Researcher: The surface the binder covers on this Brix domain-containing protein, from an unclassified Methanobrevibacter, combines strands, loops and a helix, with nonpolar side chains lying among charged ones.

The target sequence: MLISTSRKPSQKTRKFCKNLAYATDSTSVNRGKMNMRELLLKTIEVDEYNLAVVNEIKGNPSRISFYSNKGELLLTILIGVTLAKEKSNIAPSKLKLVSEVKELDVLSEILDLDLVDKAEDNYILVSKSDDSVARIHFINKFGDKREFQINVKKILEVTND

The starting design, a 75-residue minibinder: QLSLYELFIEAMEELIRAAKKAGDYKELIRLFEELFYAAISDSSSSSSGFDLDEDDFEDLYEAFRDDLEMLLLKQ

Predicted starting complex, target first:
Amino acid sequence: MLISTSRKPSQKTRKFCKNLAYATDSTSVNRGKMNMRELLLKTIEVDEYNLAVVNEIKGNPSRISFYSNKGELLLTILIGVTLAKEKSNIAPSKLKLVSEVKELDVLSEILDLDLVDKAEDNYILVSKSDDSVARIHFINKFGDKREFQINVKKILEVTND
Amino acid sequence: QLSLYELFIEAMEELIRAAKKAGDYKELIRLFEELFYAAISDSSSSSSGFDLDEDDFEDLYEAFRDDLEMLLLKQ
């Protein structure tokens, strides 16, 4: 997956994109002055099937929109983030997805992950939450929950007409 | 009280009028619904004073322009 941002992203948004890229074995690219057509062309140029664009409000990562490299909107989520203080240098080689929130199962397709009922290590956990729609945790190869996490506040429905 | 998203809706309505003049009406309606959903997620939507500054409005407008561009590319 190729990850980019709005133009002139905050340092918090830049750190979020780097954390997400490491956690999902994805590539982050500076938006610069690229428009969406140029971002899609860049996605194809680097042999990625999907593009994620992160928008911010008040310098905080607030929305992720996921697109195919053909420009089809796949998913939009409204988010809050907890960034890790420690940098993880170990990208996962083969992630799995464990999901309790059916509407987010599509992340397995977007991230090219195996959707499984249970895993012990090296997986993304999408869990239900009392104070939000979902929480996304990242479990390392040792089975430890990382500090980096995404709070899903709302899932925007994609309509194809 | 005028909230951020009420002001945003008013700006969107001006863009709808501009799209009417350009003859690109259908797709703007779909984009408007997506941007409307994005605008309602503002964590500063409390009734206490105006929290959003010019940079926040620019962030919202950029998201709208990106979504509009993606919608137009599918044609």

How do they meet?

Modeller: Mostly through the binder's third helix. Its acidic residues pair with target Arg7, Arg31, Lys58 and Arg63, while its Leu60 and Met70 rest against target Ile57 and Met36, respectively. Every structure here, and every gain, loss or lack of change, is a computational estimate rather than a measurement.

Researcher: Each step makes substitutions in the parent, the best binder so far. What does E62T+A63N do?

Modeller: It is predicted to be severely damaging. Binder Glu62 has a salt bridge to target Arg7, and Ala63 grazes target Asn55 and Arg63. The variant cannot be placed reliably, and either substitution could be responsible.

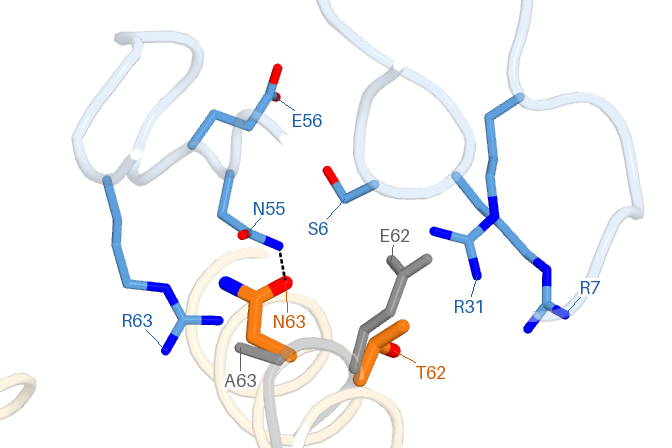
E62T+A63N near target Arg7, Asn55 and Arg63, with old side chains gray, new ones orange and target residues blue. These views use one predicted model apiece and draw its polar contacts as dashes; the text follows the consensus of the predictions, so the two can differ.

Researcher: And Y37E+M70Y?

Modeller: Predicted binding is reduced. Binder position 37 has no stable contact either way. Tyr70 hydrogen-bonds to the backbone of target Gly71 and Leu73, but gives up methionine's packing against target Met36 and Leu40, and the binder shifts. A rigid ring may fit this patch less well, though its effect is not isolated.

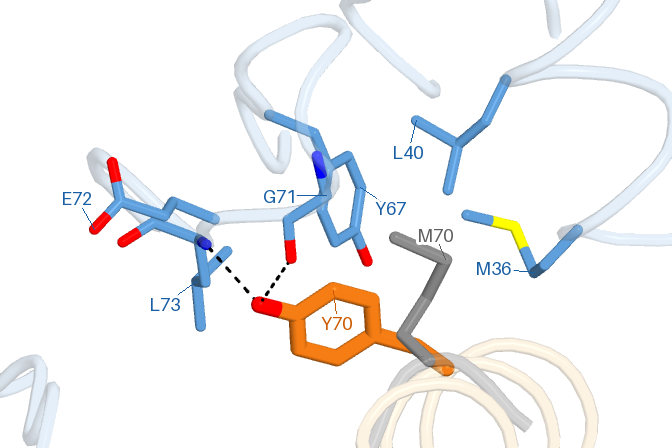
M70Y with target Met36, Leu40, Tyr67 and Gly71.

Researcher: What about A38F+D59L?

Modeller: This is a much poorer predicted binder. Binder position 38 stays off the target. Leu59 still touches target Glu56 and removes the like-charge pairing Asp59 has with it, which ought to help, so the contacts leave the loss unexplained.

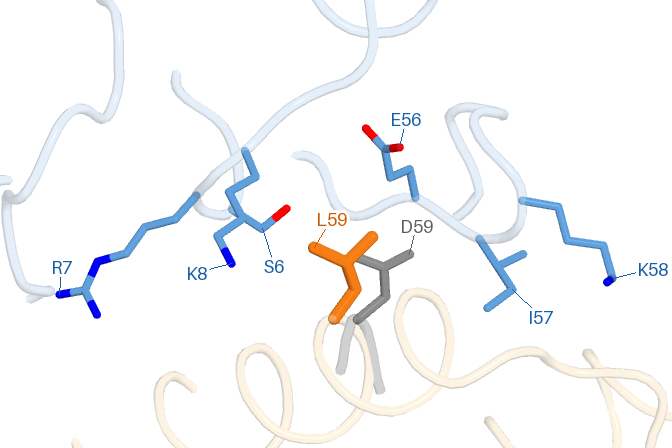
D59L beside target Glu56, Ile57 and Lys58.

Researcher: How does D53Q+E69S fare?

Modeller: It is predicted to destabilize the complex greatly. Binder Asp53 only brushes target Lys58, whereas Glu69 lies against target Asn35 and Met36 and hydrogen-bonds to the latter's backbone. Serine may be too short for that, but the variant has no dependable pose to check.

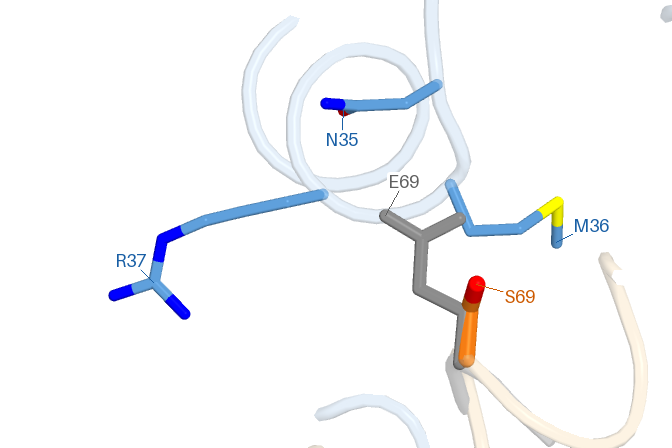
E69S near target Asn35, Met36 and Arg37.

Researcher: What happens with A38N+I40Q?

Modeller: Predicted binding is essentially unchanged, so the parent stays. Neither binder position has a lasting contact beforehand. In a shifted pose, Asn38 meets target Leu78 and binder Glu34 reaches target Lys154, while Gln40 remains unengaged. The added contacts bring no net benefit.

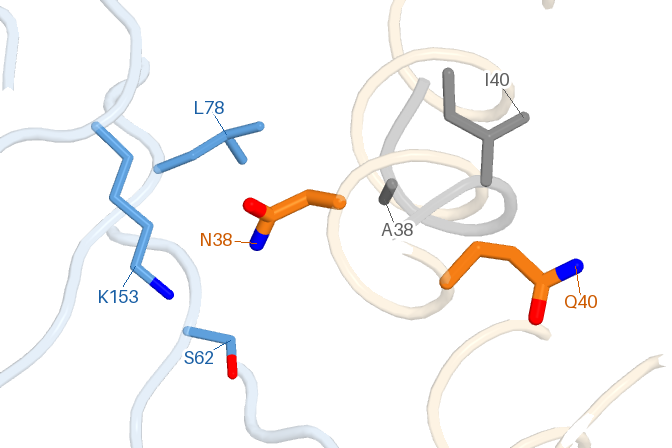
A38N+I40Q near target Ser62, Leu78 and Lys153, with the old binder laid onto the new pose.

Researcher: And S44Y+D66M?

Modeller: The pair is predicted to diminish binding sharply, and no credible pose emerges. Binder Ser44 has no steady contact, but Asp66 touches target Met36 and forms a salt bridge with target Arg31. Methionine cannot supply that charge, a plausible cause, although Tyr44 may contribute.

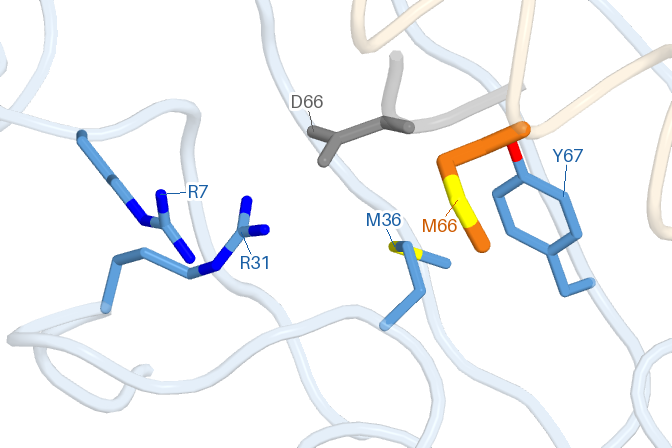
D66M near target Arg31 and Met36.

Researcher: What does E62P do?

Modeller: It is predicted to be highly advantageous and becomes the parent. Binder Pro62 abandons glutamate's contacts with target Ser6 and Arg7. Elsewhere, binder Asp53 gains a salt bridge to target Lys58, and Asp59 replaces Asp51 and Asp56 in hydrogen-bonding to that lysine's backbone, also meeting target Ile57. Proline usually strains a helix, but here its restricted backbone may seat the neighbouring residues better.

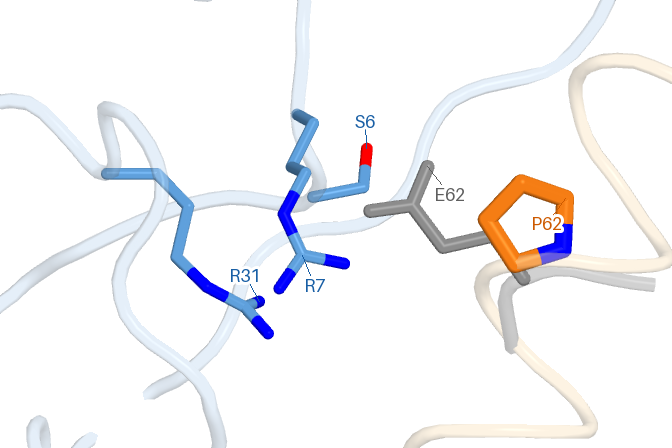
E62P with target Ser6, Arg7 and Arg31.

Researcher: On that parent, what about D59N+K74A?

Modeller: Predicted binding is greatly reduced. The substitutions alter binder Asp59, with its hydrogen bond to target Lys58, and remove Lys74's packing on target Gly71. The resulting placement is uncertain, and this step cannot separate the two.

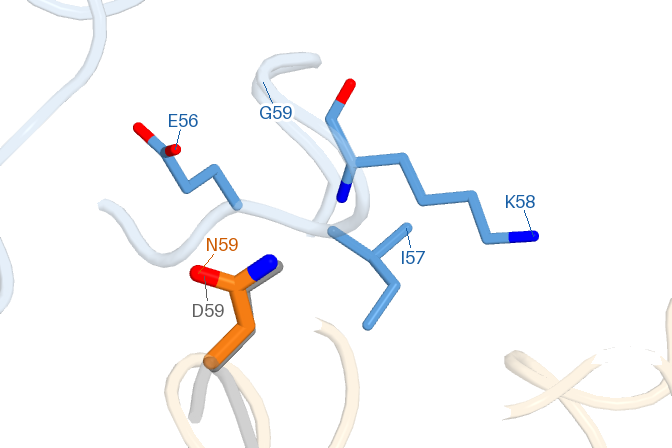
D59N near target Glu56, Ile57 and Lys58.

Researcher: And E69N+M70I?

Modeller: That is predicted to be very damaging, leaving no trustworthy pose. Binder Glu69 and Met70 both hold target Met36, and Met70 also reaches target Leu40, Tyr67 and Gly71. Shorter asparagine and branched isoleucine may lack the reach, though their shares are unknown.

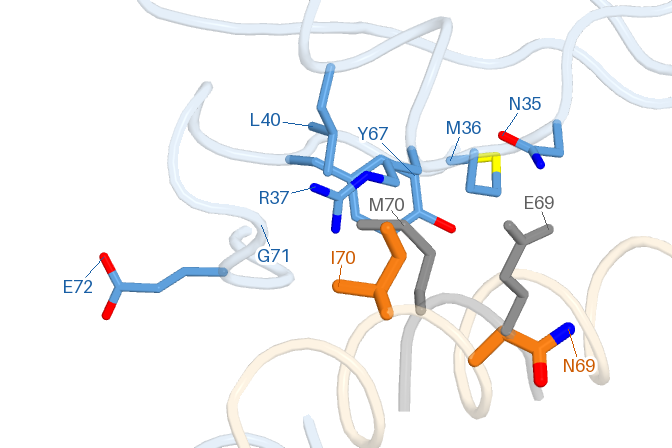
E69N+M70I near target Asn35, Met36, Leu40 and Tyr67.

Researcher: How about Y5K?

Modeller: It is predicted to destabilize the complex severely. Tyr5, in the binder's first helix, packs against target Ile57 and hydrogen-bonds to target Ser62. With lysine, the binder finds no convincing position. Losing the ring and adding positive charge near target Lys58 and Arg63 could both matter.

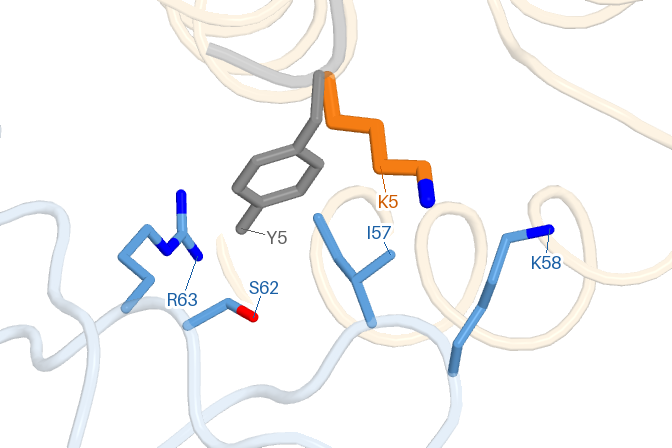
Y5K among target Ile57, Lys58, Ser62 and Arg63.

Researcher: What comes of I9L+E13H?

Modeller: Predicted binding is improved, and both substitutions carry forward. Binder Leu9 keeps isoleucine's contact with target Leu78. His13 gives up glutamate's salt bridge to target Arg63, but hydrogen-bonds to target Glu157 and the Leu156 backbone. Binder Arg17 also pairs with that Glu157. A closer hold on the target's C-terminal loop may explain the gain, though neither substitution earns the credit alone.

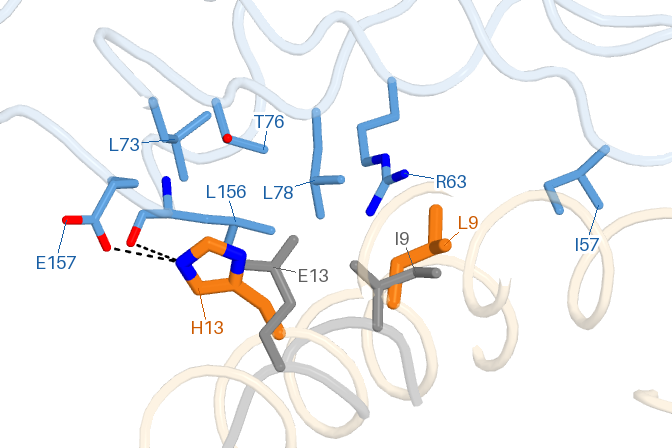
I9L+E13H with target Arg63, Leu78, Leu156 and Glu157.

Researcher: And L9H?

Modeller: It is a far poorer predicted binder. His9 leaves target Leu78 for Leu156, the pose moves, and binder Leu2 and Glu6 lose their packing on target Lys154 and Lys153, respectively. A polar ring seems ill suited to a spot that accepts isoleucine or leucine.

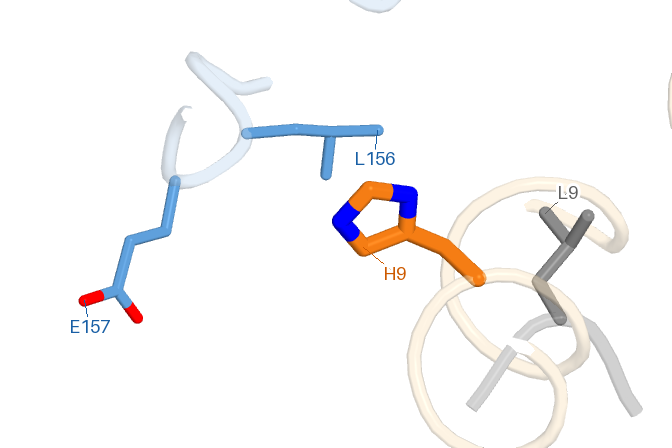
L9H near target Leu156 and Glu157, with the old binder laid onto the new pose.

Researcher: What does D59N do by itself?

Modeller: It is predicted to diminish binding strongly. Binder Asn59 hardly reaches target Glu56 and Lys58, and the backbone hydrogen bond disappears. Binder Asp53 loses its salt bridge to target Lys58, and Leu60 its contact with target Ile57. Since asparagine is about aspartate's size, the charge probably matters.

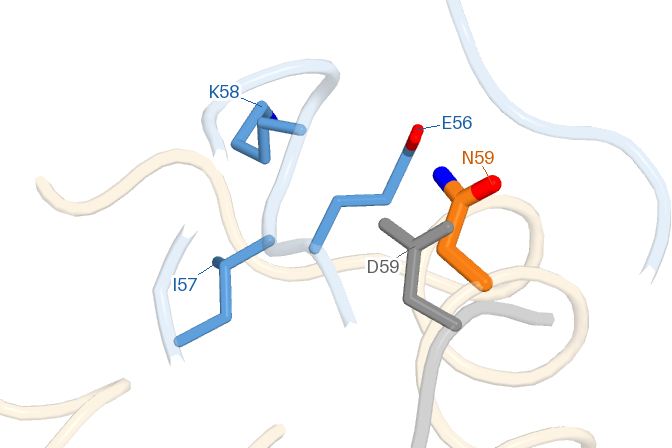
D59N with target Glu56, Ile57 and Lys58.

Researcher: And D59A?

Modeller: Predicted binding is again much reduced. Binder Ala59 makes only glancing contact, and both the backbone hydrogen bond and Asp53's salt bridge to target Lys58 go. The carboxylate's hold on that backbone apparently outweighs any repulsion from target Glu56.

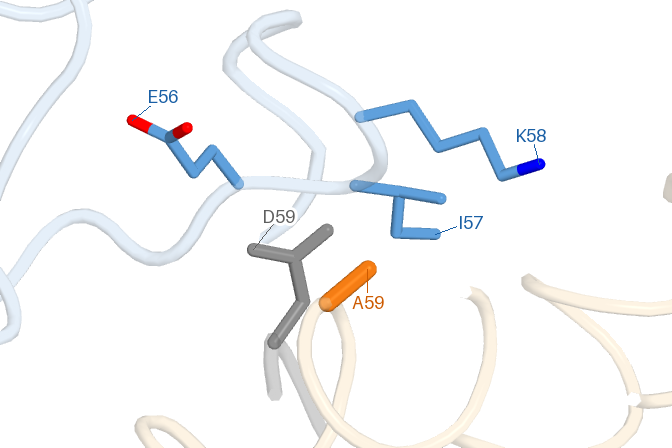
D59A beside target Glu56, Ile57 and Lys58.

Researcher: What about E6D+K74S?

Modeller: The pair is predicted to boost binding and gives a new parent. Binder Asp6 keeps the salt bridge to target Lys153 but sheds glutamate's packing there and on target Leu78. Ser74 only skims target Glu72, which Lys74 rests against. Binder Leu9 gains target Ile57 and Arg63, while His13 gains target Thr76 and loses some loop contacts. The first helix may settle better, but which substitution helps is unresolved.

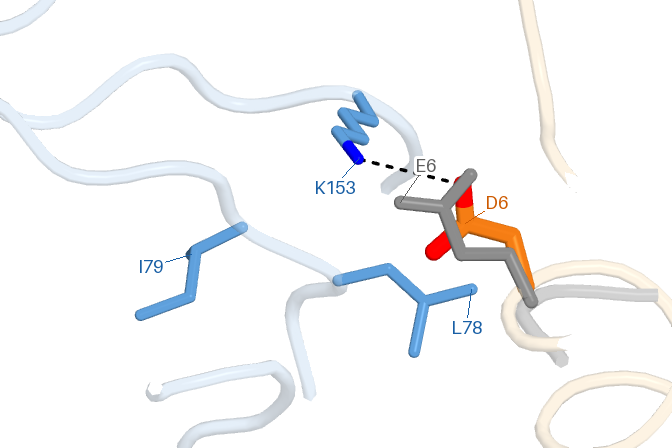
E6D near target Leu78 and Lys153.

Researcher: And E10I?

Modeller: It is predicted to be tolerated, without gain, so the parent stays. Binder Glu10 pairs with target Lys154 and touches Leu156; Ile10 instead packs against target Leu78 and Lys154, and a few neighbouring contacts lapse. Nonpolar packing may roughly offset the lost salt bridge.

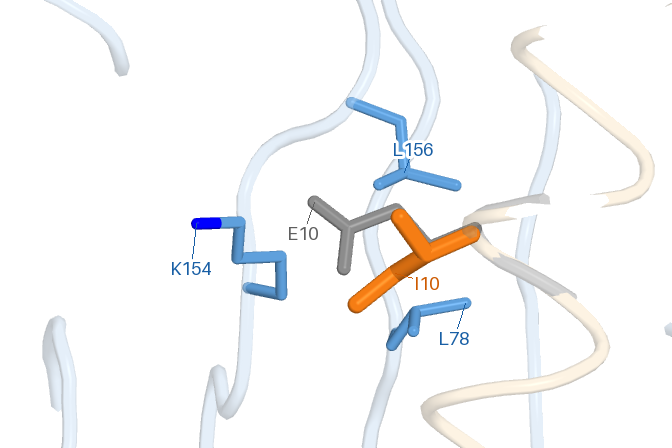
E10I with target Leu78, Lys154 and Leu156.

Researcher: Which design comes out best overall?

Modeller: The one carrying E6D+I9L+E13H+E62P+K74S. It is a far better predicted binder than the start, with a confidently modelled interface built from its first and third helices.

Its sequence: QLSLYDLFLEAMHELIRAAKKAGDYKELIRLFEELFYAAISDSSSSSSGFDLDEDDFEDLYPAFRDDLEMLLLSQ

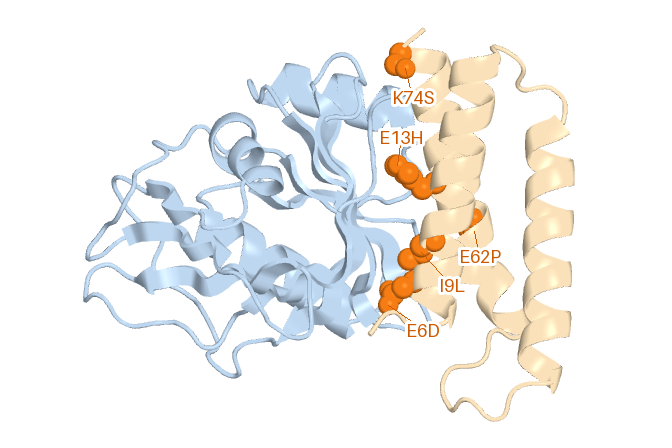
The final complex, with the target pale blue, the binder pale orange and side chains that differ from the start as orange spheres.

Researcher: So what does this target want from a binder?

Modeller: In the binder's first helix, the predictions favor Tyr5 against target Ile57 and Lys58, and an aliphatic residue at 9 against target Leu78. Binder position 6 has an acid facing target Lys153, His13 and Arg17 engage the loop around target Glu157, and position 10 accepts glutamate or isoleucine.

In the third helix, they favor proline at 62 and aspartate at 59, which bonds to the target's Lys58 backbone. Binder Asp53 and Asp56 pair with that lysine, and Asp66 and Asp67 with target Arg31 and Arg63. The long side chains of binder Glu69 and Met70 cover target Met36, although evidence for them and for Asp66 comes only from paired substitutions.

The clearest things to avoid in the binder, by these predictions, are lysine at 5, histidine at 9 and removing the charge at 59, even though it sits beside an acidic target residue.